Biochemist: The target is a DUF4440 domain-containing protein from Actinomycetota, possibly just one domain of it.

Target sequence: MTAEIELMEERRWQAMIDKDIDALNALLHAQMRYTHSNATVDTKDSYITAIKNKVFDYRNVETKDTEIQLIGENDLGLVNGQALISVLAGGRELTLDCRYTCLWKHTDNGWQFLAWHNTPLPK

Starting minibinder: SDEAEEEDREMLEGFAYVQRRMRKLAEELEKLDFDDPEEARQFYQRVARAIRLYESLKPDFRRALAAQGLDLDAIDELDAIVARFRRYAGFRFQ

In silico complex, binder last:
């Protein structure tokens, strides 16, 4: 149910912070699209490569106002919320404060992360 | 039903993940050098996230364990780890 998506959200964030490539390979859907706040888009493979090579060095995340909806035939988890993301990118520490939407799909291999999109909060 | 059994199995896999995470953090607690305030802060943030996740899901973990006829010793273990973390965090703010 939604508890499973809450768990998977935490597992994904922690794998990103830990740079746990094996966990990311298991958690990310083969068709994943990750849209960054600067409008660039990563696939599963390019996103994992970027984390492995510390193009994105995620340090911490805090989330609030998380809403999880099971839709479709309960095989899609739609997540909306706010995230404060601490990341080192290009040698500079960034704090990304954003509203986000993401999507999880239940597959034969369990819940896998399919999509990410965020919009920075206004100042 | 097969759907309910799959949900319980997936929840128990999630429980195993939380067990590994909390045990790893408990192990790290024994080795930490708190001379670096930023390292200590990052450790406490990881602990806080793990506690929130565990406490949020504990009812679902208990239900899934019971549905499979498993005892709750693992819940008692994690509750003890949470209590240890909370005592340790209290010492930091003295």
């Amino acid at each position: 149910m939604t508890a499973e998506i809450e768990l998977m959200e935490e597992r994904r964030w922690q794998a990103m912070i830990d740079k746990d490539i094996d966990a990311l390979n298991a958690l990310l859907h083969a068709q994943m699209r990750y849209t960054h706040s600067n409008a660039t888009v990563d696939t599963k493979d390019s996103y994992i490569t970027a984390i492995k090579n510390k193009v994105f060095d995620y340090r911490n995340v805090e989330t609030k106002d998380t809403e999880i909806q099971l839709i479709g035939e309960n095989d899609l988890g739609l997540v909306n919320g706010q995230a404060l993301i601490s990341v080192l990118a290009g040698g500079r520490e960034l704090t990304l404060d954003c509203r986000y939407t993401c999507l999880w799909k239940h597959t034969d291999n369990g819940w896998q992360f399919l999509a990410w999109h965020n919009t920075p909060l206004p100042k | 039903s097969d759907e309910a059994e799959e949900e319980d199995r997936e929840m128990l896999e999630g429980f195993a993940y939380v067990q590994r995470r909390m045990r790893k953090l408990a192990e790290e607690l024994e080795k930490l050098d708190f001379d670096d305030p930023e390292e200590a802060r990052q450790f406490y943030q990881r602990v806080a996230r793990a506690i929130r996740l565990y406490e949020s899901l504990k009812p679902d973990f208990r239900r899934a364990l019971a549905a499979q006829g498993l005892d709750l010793d693992a819940i008692d273990e994690l509750d003890a780890i949470v209590a240890r973390f909370r005592r340790y965090a209290g010492f930091r703010f003295q």

Structural biologist: All the structures and binding effects here are computed predictions, and none is an experimental finding.

Biochemist: If the first trial changes the binder's arginine 49 to glutamine, what outcome for binding would you anticipate?

Structural biologist: A large predicted decline. From helix 2, Arg49 forms a salt bridge with target Glu10 and a hydrogen bond to target Gln14. With glutamine, no reliable bound arrangement emerges. It can still hydrogen-bond but is shorter and uncharged, so charge and reach probably matter here.

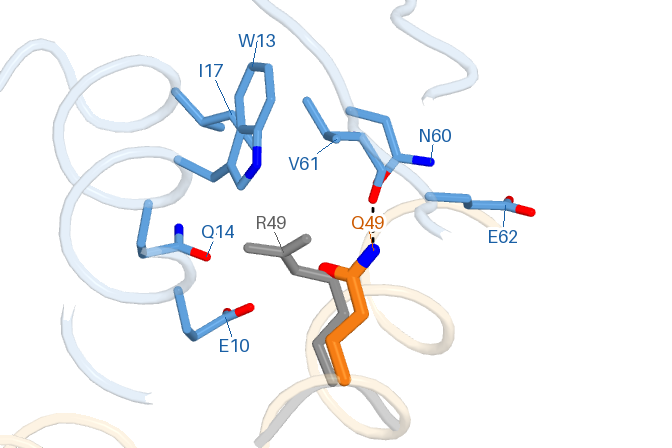
Arginine 49 to glutamine near target Glu10 and Gln14, with the old side chain gray, the new one orange and target residues blue. Dashes in these pictures mark polar contacts in a single prediction; only those that persist from model to model count as bonds in the text.

Biochemist: Are glutamate 7 to serine and tyrosine 17 to arginine, together, harmful or helpful to the complex?

Structural biologist: Very harmful, in the prediction. On binder helix 1, Glu7 rests against target Met1 and Tyr17 against target Arg11. After the mutations, the binder's placement is uncertain. An arginine facing Arg11 could be repelled, but this trial cannot separate that from the serine's effect.

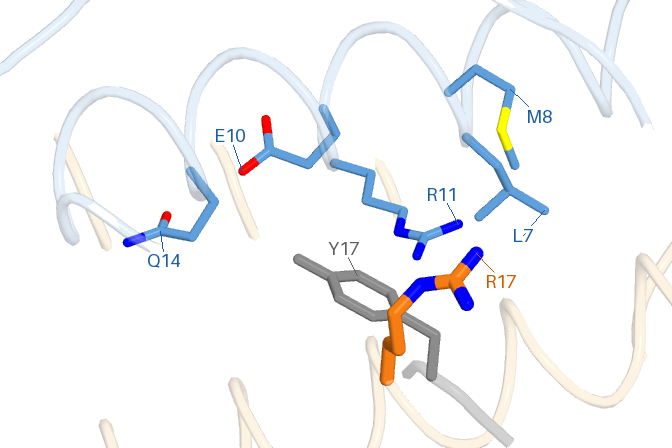
Tyrosine 17 to arginine, with target Glu10, Arg11 and Gln14.

Biochemist: Does valine 18 to asparagine cost us anything in binding?

Structural biologist: Yes, much of the predicted binding is lost. Val18, on binder helix 1, only grazes target Leu7, yet the variant has no dependable docking position. So faint a contact hardly explains that. Perhaps asparagine, polar and a poor helix former, unsettles the binder itself.

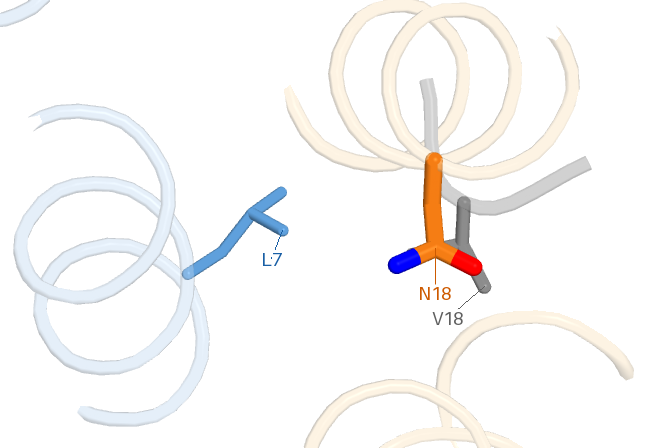
Valine 18 to asparagine, with target Leu7.

Biochemist: Is the interaction likely to be reinforced by tyrosine 17 to isoleucine?

Structural biologist: No, it is predicted to be severely undermined. The binder gives up the ring lying against target Arg11, and the model cannot place it with confidence. Isoleucine is hydrophobic too, so I infer that this spot needs a broad aromatic face, which suits arginine's flat, charged end.

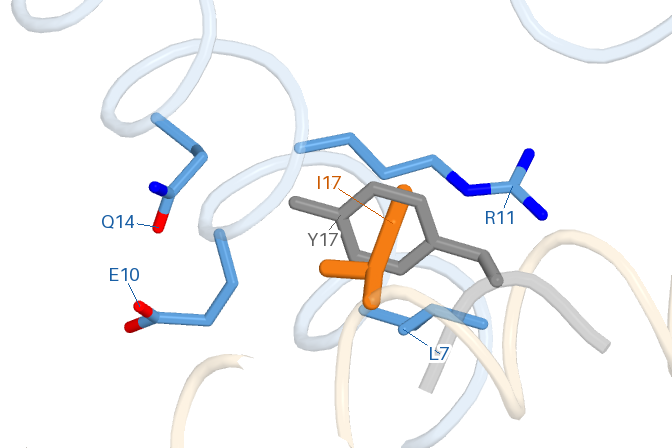
Tyrosine 17 to isoleucine, with target Leu7, Glu10, Arg11 and Gln14.

Biochemist: How does the leucine 53 to tyrosine variant fare against the parent sequence?

Structural biologist: It fares far worse in the model. Leu53, on binder helix 2, nestles against target Leu7 and Glu10, whereas tyrosine leaves no convincing complex. Its long, rigid ring may not fit between the helices.

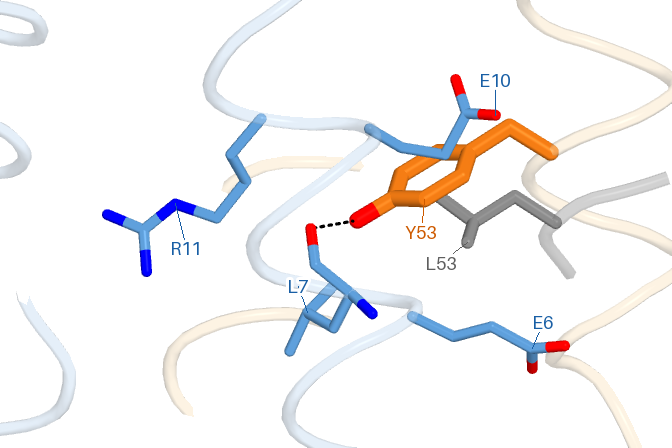
Leucine 53 to tyrosine, with target Glu6, Leu7 and Glu10.

Biochemist: And what would you anticipate from leucine 53 to valine?

Structural biologist: Essentially no change in predicted binding. Valine keeps the contact with target Leu7 and drops the one with Glu10. The position seems to tolerate a smaller aliphatic side chain much better than a bulky ring. The parent sequence keeps its leucine.

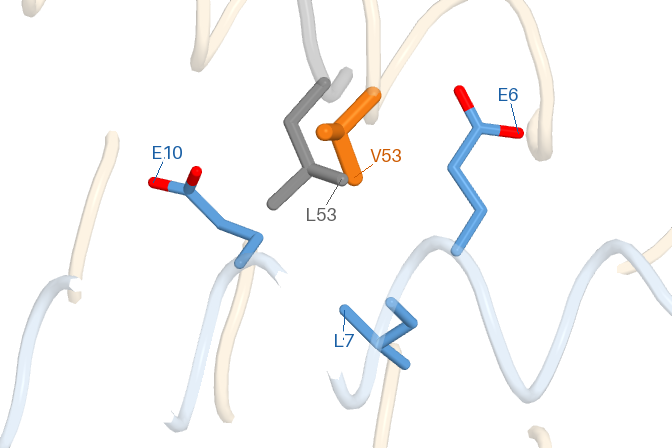
Leucine 53 to valine, with target Glu6, Leu7 and Glu10.

Biochemist: Is glutamate 7 to valine harmful or helpful?

Structural biologist: Neither; it is predicted to be roughly neutral. Valine leans on target Met1 just as the binder's glutamate does, which suggests that the negative charge is dispensable. The mutation is not carried forward.

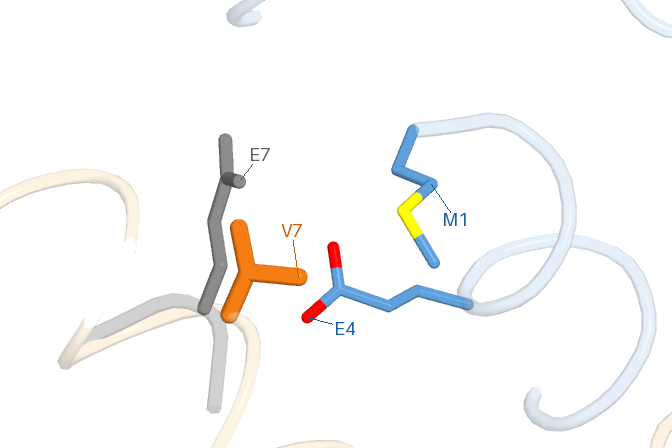
Glutamate 7 to valine, with target Met1 and Glu4.

Biochemist: Does arginine 46 to histidine cost us any binding?

Structural biologist: No, it gains predicted binding. Arg46, on binder helix 2, has no lasting contact with the target, while histidine hydrogen-bonds to the backbone of target Arg59. A compact, mostly neutral ring may settle more easily beside that positive residue. This variant becomes the parent sequence.

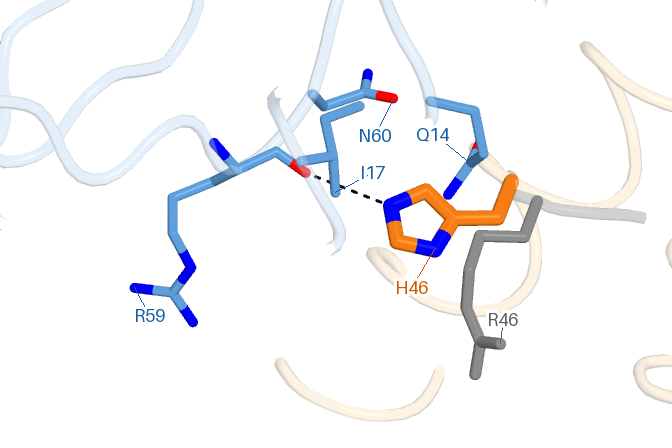
Arginine 46 to histidine, with target Ile17, Arg59 and Asn60.

Biochemist: Is tyrosine 17 to tryptophan likely to reinforce the interaction?

Structural biologist: Yes, the model has it reinforced. Where the binder's tyrosine lies against target Arg11, tryptophan also covers Glu10 and Gln14. Its wider ring system plausibly buries more of those long side chains, consistent with the aromatic preference that isoleucine suggests. Trp17 joins the parent sequence.

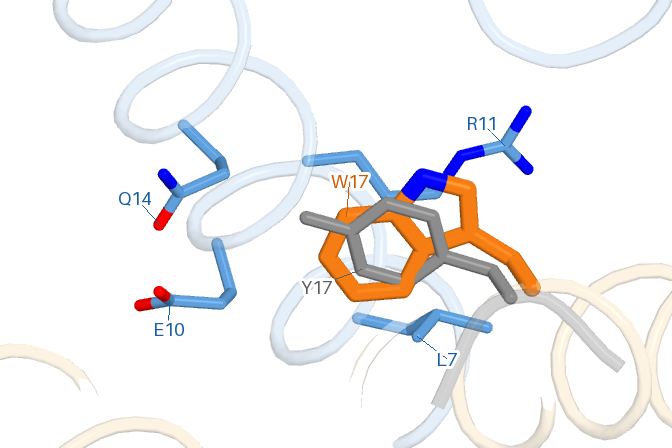
Tyrosine 17 to tryptophan, with target Glu10, Arg11 and Gln14.

Biochemist: How does a variant with glutamate 7 to histidine and leucine 57 to valine fare?

Structural biologist: It fares better, as modelled. Binder Glu7 by now only brushes target Met1 and Glu4; histidine packs against both and hydrogen-bonds to Glu4, putting a donor where an acid faced an acid. On helix 2, Val57 keeps leucine's contacts with target Ala3 and Leu7 and adds Glu6.

The binder's Met11 and Phe61 also come to rest on target Leu7, and its Asp60 on Ala3, hinting at a closer fit. Neither mutation can be credited alone, and both are carried forward.

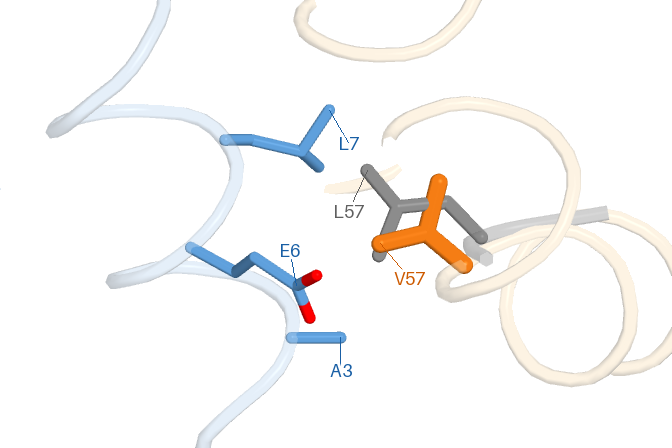
Leucine 57 to valine, with target Ala3, Glu6 and Leu7.

Biochemist: What would you anticipate from glutamate 10 to histidine with valine 57 to tyrosine?

Structural biologist: A steep decline in predicted binding. Binder Glu10, on helix 1, packs against and hydrogen-bonds to target His106, though it sits near the like-charged Glu4. Histidine touches only Glu4. Tyr57 keeps valine's contacts and adds a hydrogen bond to target Glu6, but the binder's Met11, His46 and Leu53 each lose a contact. The missing His106 bond or the extra bulk could be responsible.

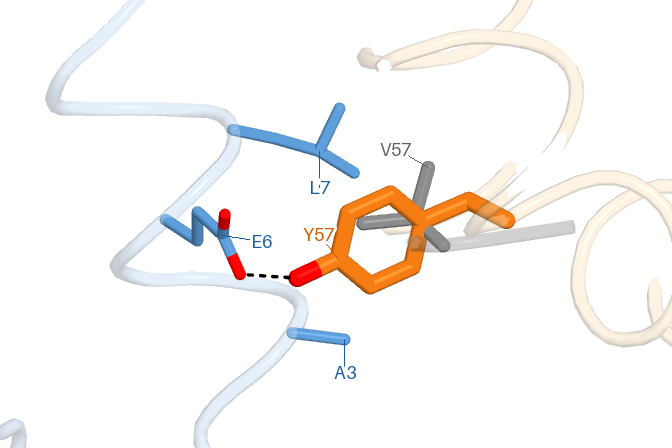
Valine 57 to tyrosine, with target Ala3, Glu6 and Leu7.

Biochemist: Is glycine 14 to tryptophan harmful or helpful?

Structural biologist: Very harmful, by the prediction. Gly14, on binder helix 1, scarcely reaches target Leu7, while tryptophan presses on Leu7, Met8 and Arg11. Binder Arg21 even gains a salt bridge to target Glu10. However, binder Glu10 loses target His106, and binder Met11 loses Ala3. The ring seems to act as a wedge, making local contacts while displacing others.

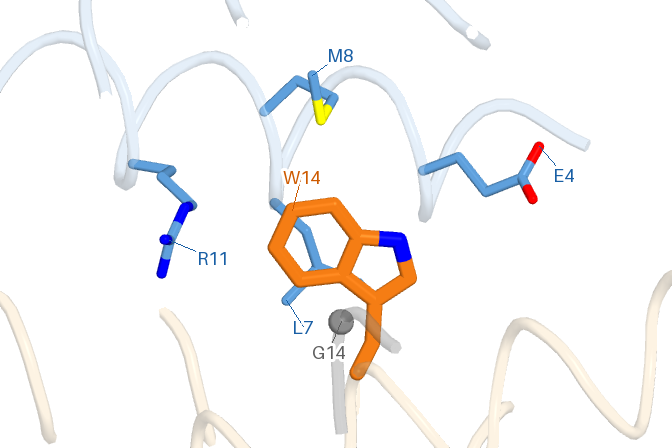
Glycine 14 to tryptophan, with target Leu7, Met8 and Arg11.

Biochemist: Does glutamate 6 to arginine cost us anything?

Structural biologist: No, predicted binding improves. Binder Glu6, on helix 1, hardly meets target His106. Arginine lies against it and hydrogen-bonds to the backbone of target Asn74. Binder Glu3 now engages target Met1 and Asn74, and binder Glu10 is no longer close to the like charge of target Glu4. A long, positive side chain probably suits this acidic neighborhood. Arg6 enters the parent sequence.

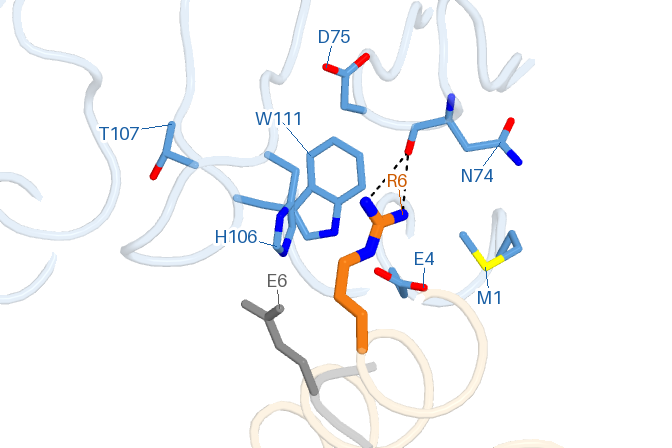
Glutamate 6 to arginine, with target Glu4, Asn74, Asp75 and His106.

Biochemist: Are glutamate 3 to lysine and glutamate 10 to arginine likely to reinforce the interaction?

Structural biologist: No, the pair is expected to undermine it. Lys3, early in binder helix 1, gives up glutamate's packing on target Met1 and Asn74 and its hydrogen bond to Asn74. Arg10 keeps target His106 and gains a salt bridge to Glu4, but loses Trp111. Binder Arg6 also lets go of Asn74 and His106. Clustered positive charges may repel one another, though the mutations' separate effects are unknown.

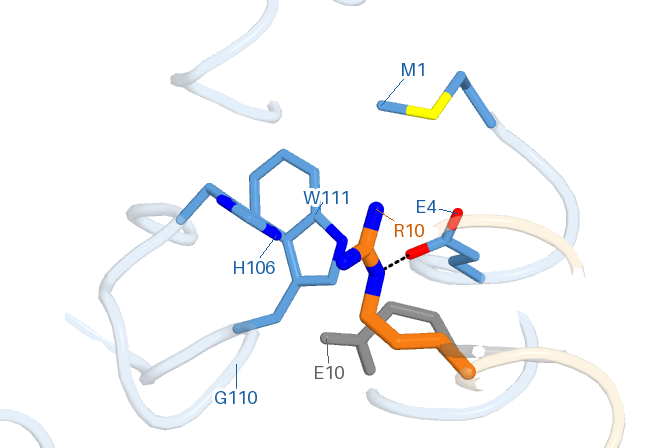
Glutamate 10 to arginine, with target Glu4, His106 and Trp111.

Biochemist: How does aspartate 60 to proline fare against the parent sequence?

Structural biologist: It fares worse in the prediction. Either residue touches target Ala3 from binder helix 2, but with proline, binder Glu3 loses target Met1 and Asn74, and binder Glu10 again approaches target Glu4. Proline lacks the backbone hydrogen a helix uses, so a distortion might shift the whole binder.

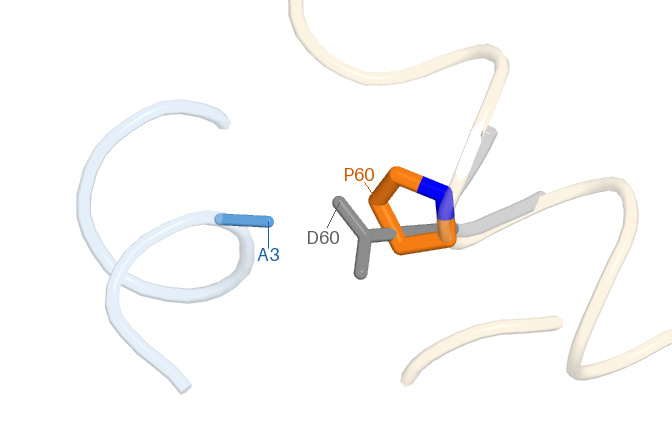
Aspartate 60 to proline, with target Ala3.

Biochemist: What outcome would you anticipate for alanine 50 to isoleucine?

Structural biologist: Essentially no predicted change. Neither side chain makes steady contact with the target from this spot on helix 2, so the added hydrophobic surface apparently has no partner there. Binder Val57 slips off target Leu7 without evident cost. The parent sequence stays as it is.

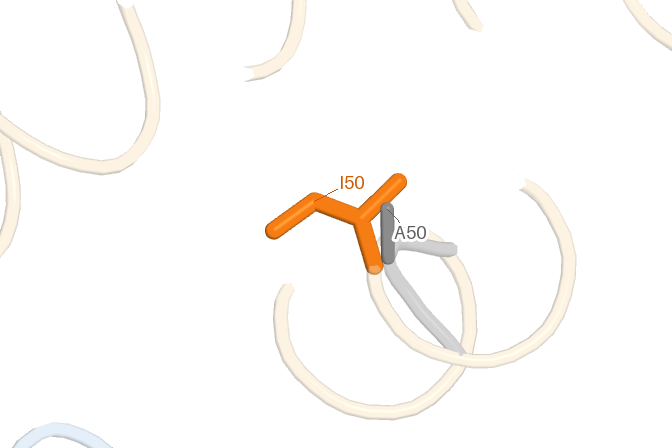
Alanine 50 to isoleucine, with no target residue near enough to be drawn.

Biochemist: Is serine 56 to arginine, with arginine 63 to alanine, harmful or helpful?

Structural biologist: Neither; the model finds it roughly neutral. On binder helix 2, Ser56 hydrogen-bonds to target Glu6, and arginine replaces that with packing and a salt bridge. Position 63 stays clear of the target either way. Binder Arg49 loses target Val61 and binder Leu53 loses Glu6, perhaps offsetting the new bridge. Neither mutation is kept.

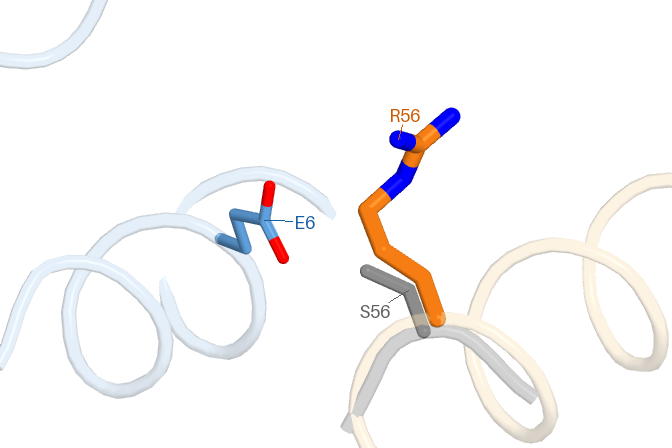
Serine 56 to arginine, with target Glu6.

Biochemist: Do glutamate 10 to tyrosine and valine 57 to asparagine cost us binding?

Structural biologist: Yes, the predicted loss is large. Tyr10 keeps glutamate's contacts with target Glu4, His106 and Trp111 and adds a hydrogen bond to the Trp111 backbone. Asn57 trades packing on target Ala3 and Leu7 for a hydrogen bond to Glu6, while the binder's Glu3 and Met11 also lose packing. I suspect that uncovering the hydrophobic patch is costly, but the tyrosine may contribute.

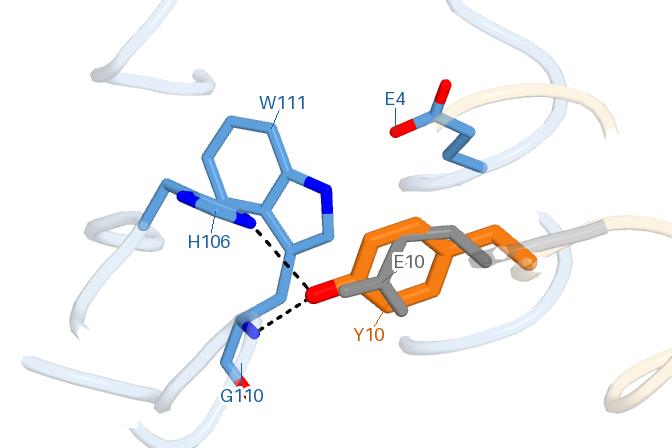
Glutamate 10 to tyrosine, with target Glu4, His106 and Trp111.

Biochemist: Is the interaction likely to be reinforced by arginine 6 to leucine with aspartate 60 to proline?

Structural biologist: No, it is likely undermined in the prediction. Leucine cannot make arginine's hydrogen bond to target Asn74 and only skims His106, while Pro60 nearly leaves target Ala3. Binder Glu3 again loses Met1 and Asn74, and binder Glu10 nears target Glu4. Proline alone also produces these last shifts and a decline, so leucine's share is unclear.

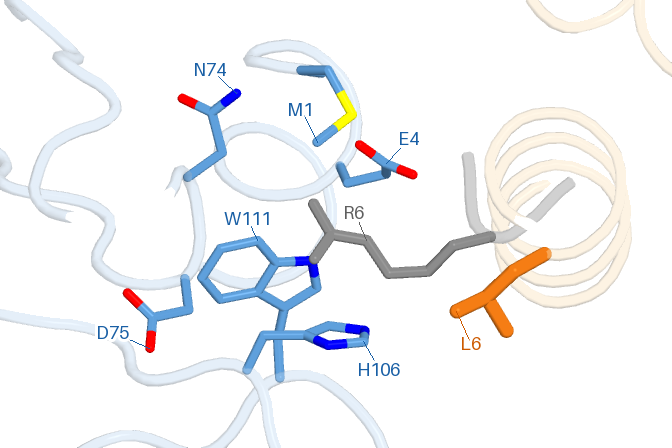
Arginine 6 to leucine, with target Asn74, Asp75 and His106.

Biochemist: Which design comes out best overall?

Structural biologist: The one combining Arg6, His7, Trp17, His46 and Val57. It has a confidently modelled interface and is predicted to bind far better than the starting design.

Final sequence: SDEAERHDREMLEGFAWVQRRMRKLAEELEKLDFDDPEEARQFYQHVARAIRLYESVKPDFRRALAAQGLDLDAIDELDAIVARFRRYAGFRFQ

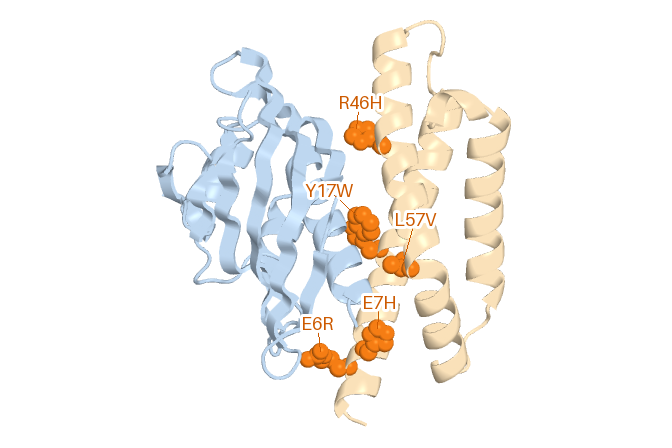
The final complex, with the target pale blue, the binder pale orange and side chains that differ from the start as orange spheres.

Biochemist: What does this target want from a binder?

Structural biologist: The predictions favor compact hydrophobic packing bordered by well-placed polar contacts. Aliphatic side chains at binder positions 53 and 57, assisted by Met11 and Phe61, cover the patch around target Ala3 and Leu7. Position 17 favors a broad aromatic ring over target Arg11, with tryptophan the best of those tried.

On helix 2, the predictions favor Arg49 against target Glu10 and Gln14, and histidine at 46, which in the final model rests on target Ile17 instead of bonding to Arg59. Binder Arg52 pairs with target Glu62, though it is never varied. On helix 1, they favor Arg6 reaching target Asn74 and His106, supported by the binder's Glu3 and Glu10. His7 bonds to target Glu4, but its benefit is seen only together with Val57.

They disfavor bulky rings at binder positions 14 and 53, isoleucine at 17, asparagine at 18, glutamine at 49 and proline at 60. Replacing binder Glu10, or putting tyrosine or asparagine at 57, also looks risky, although those mutations appear only in pairs. In these models, a new hydrogen bond or salt bridge tends not to pay when established contacts are lost along the way.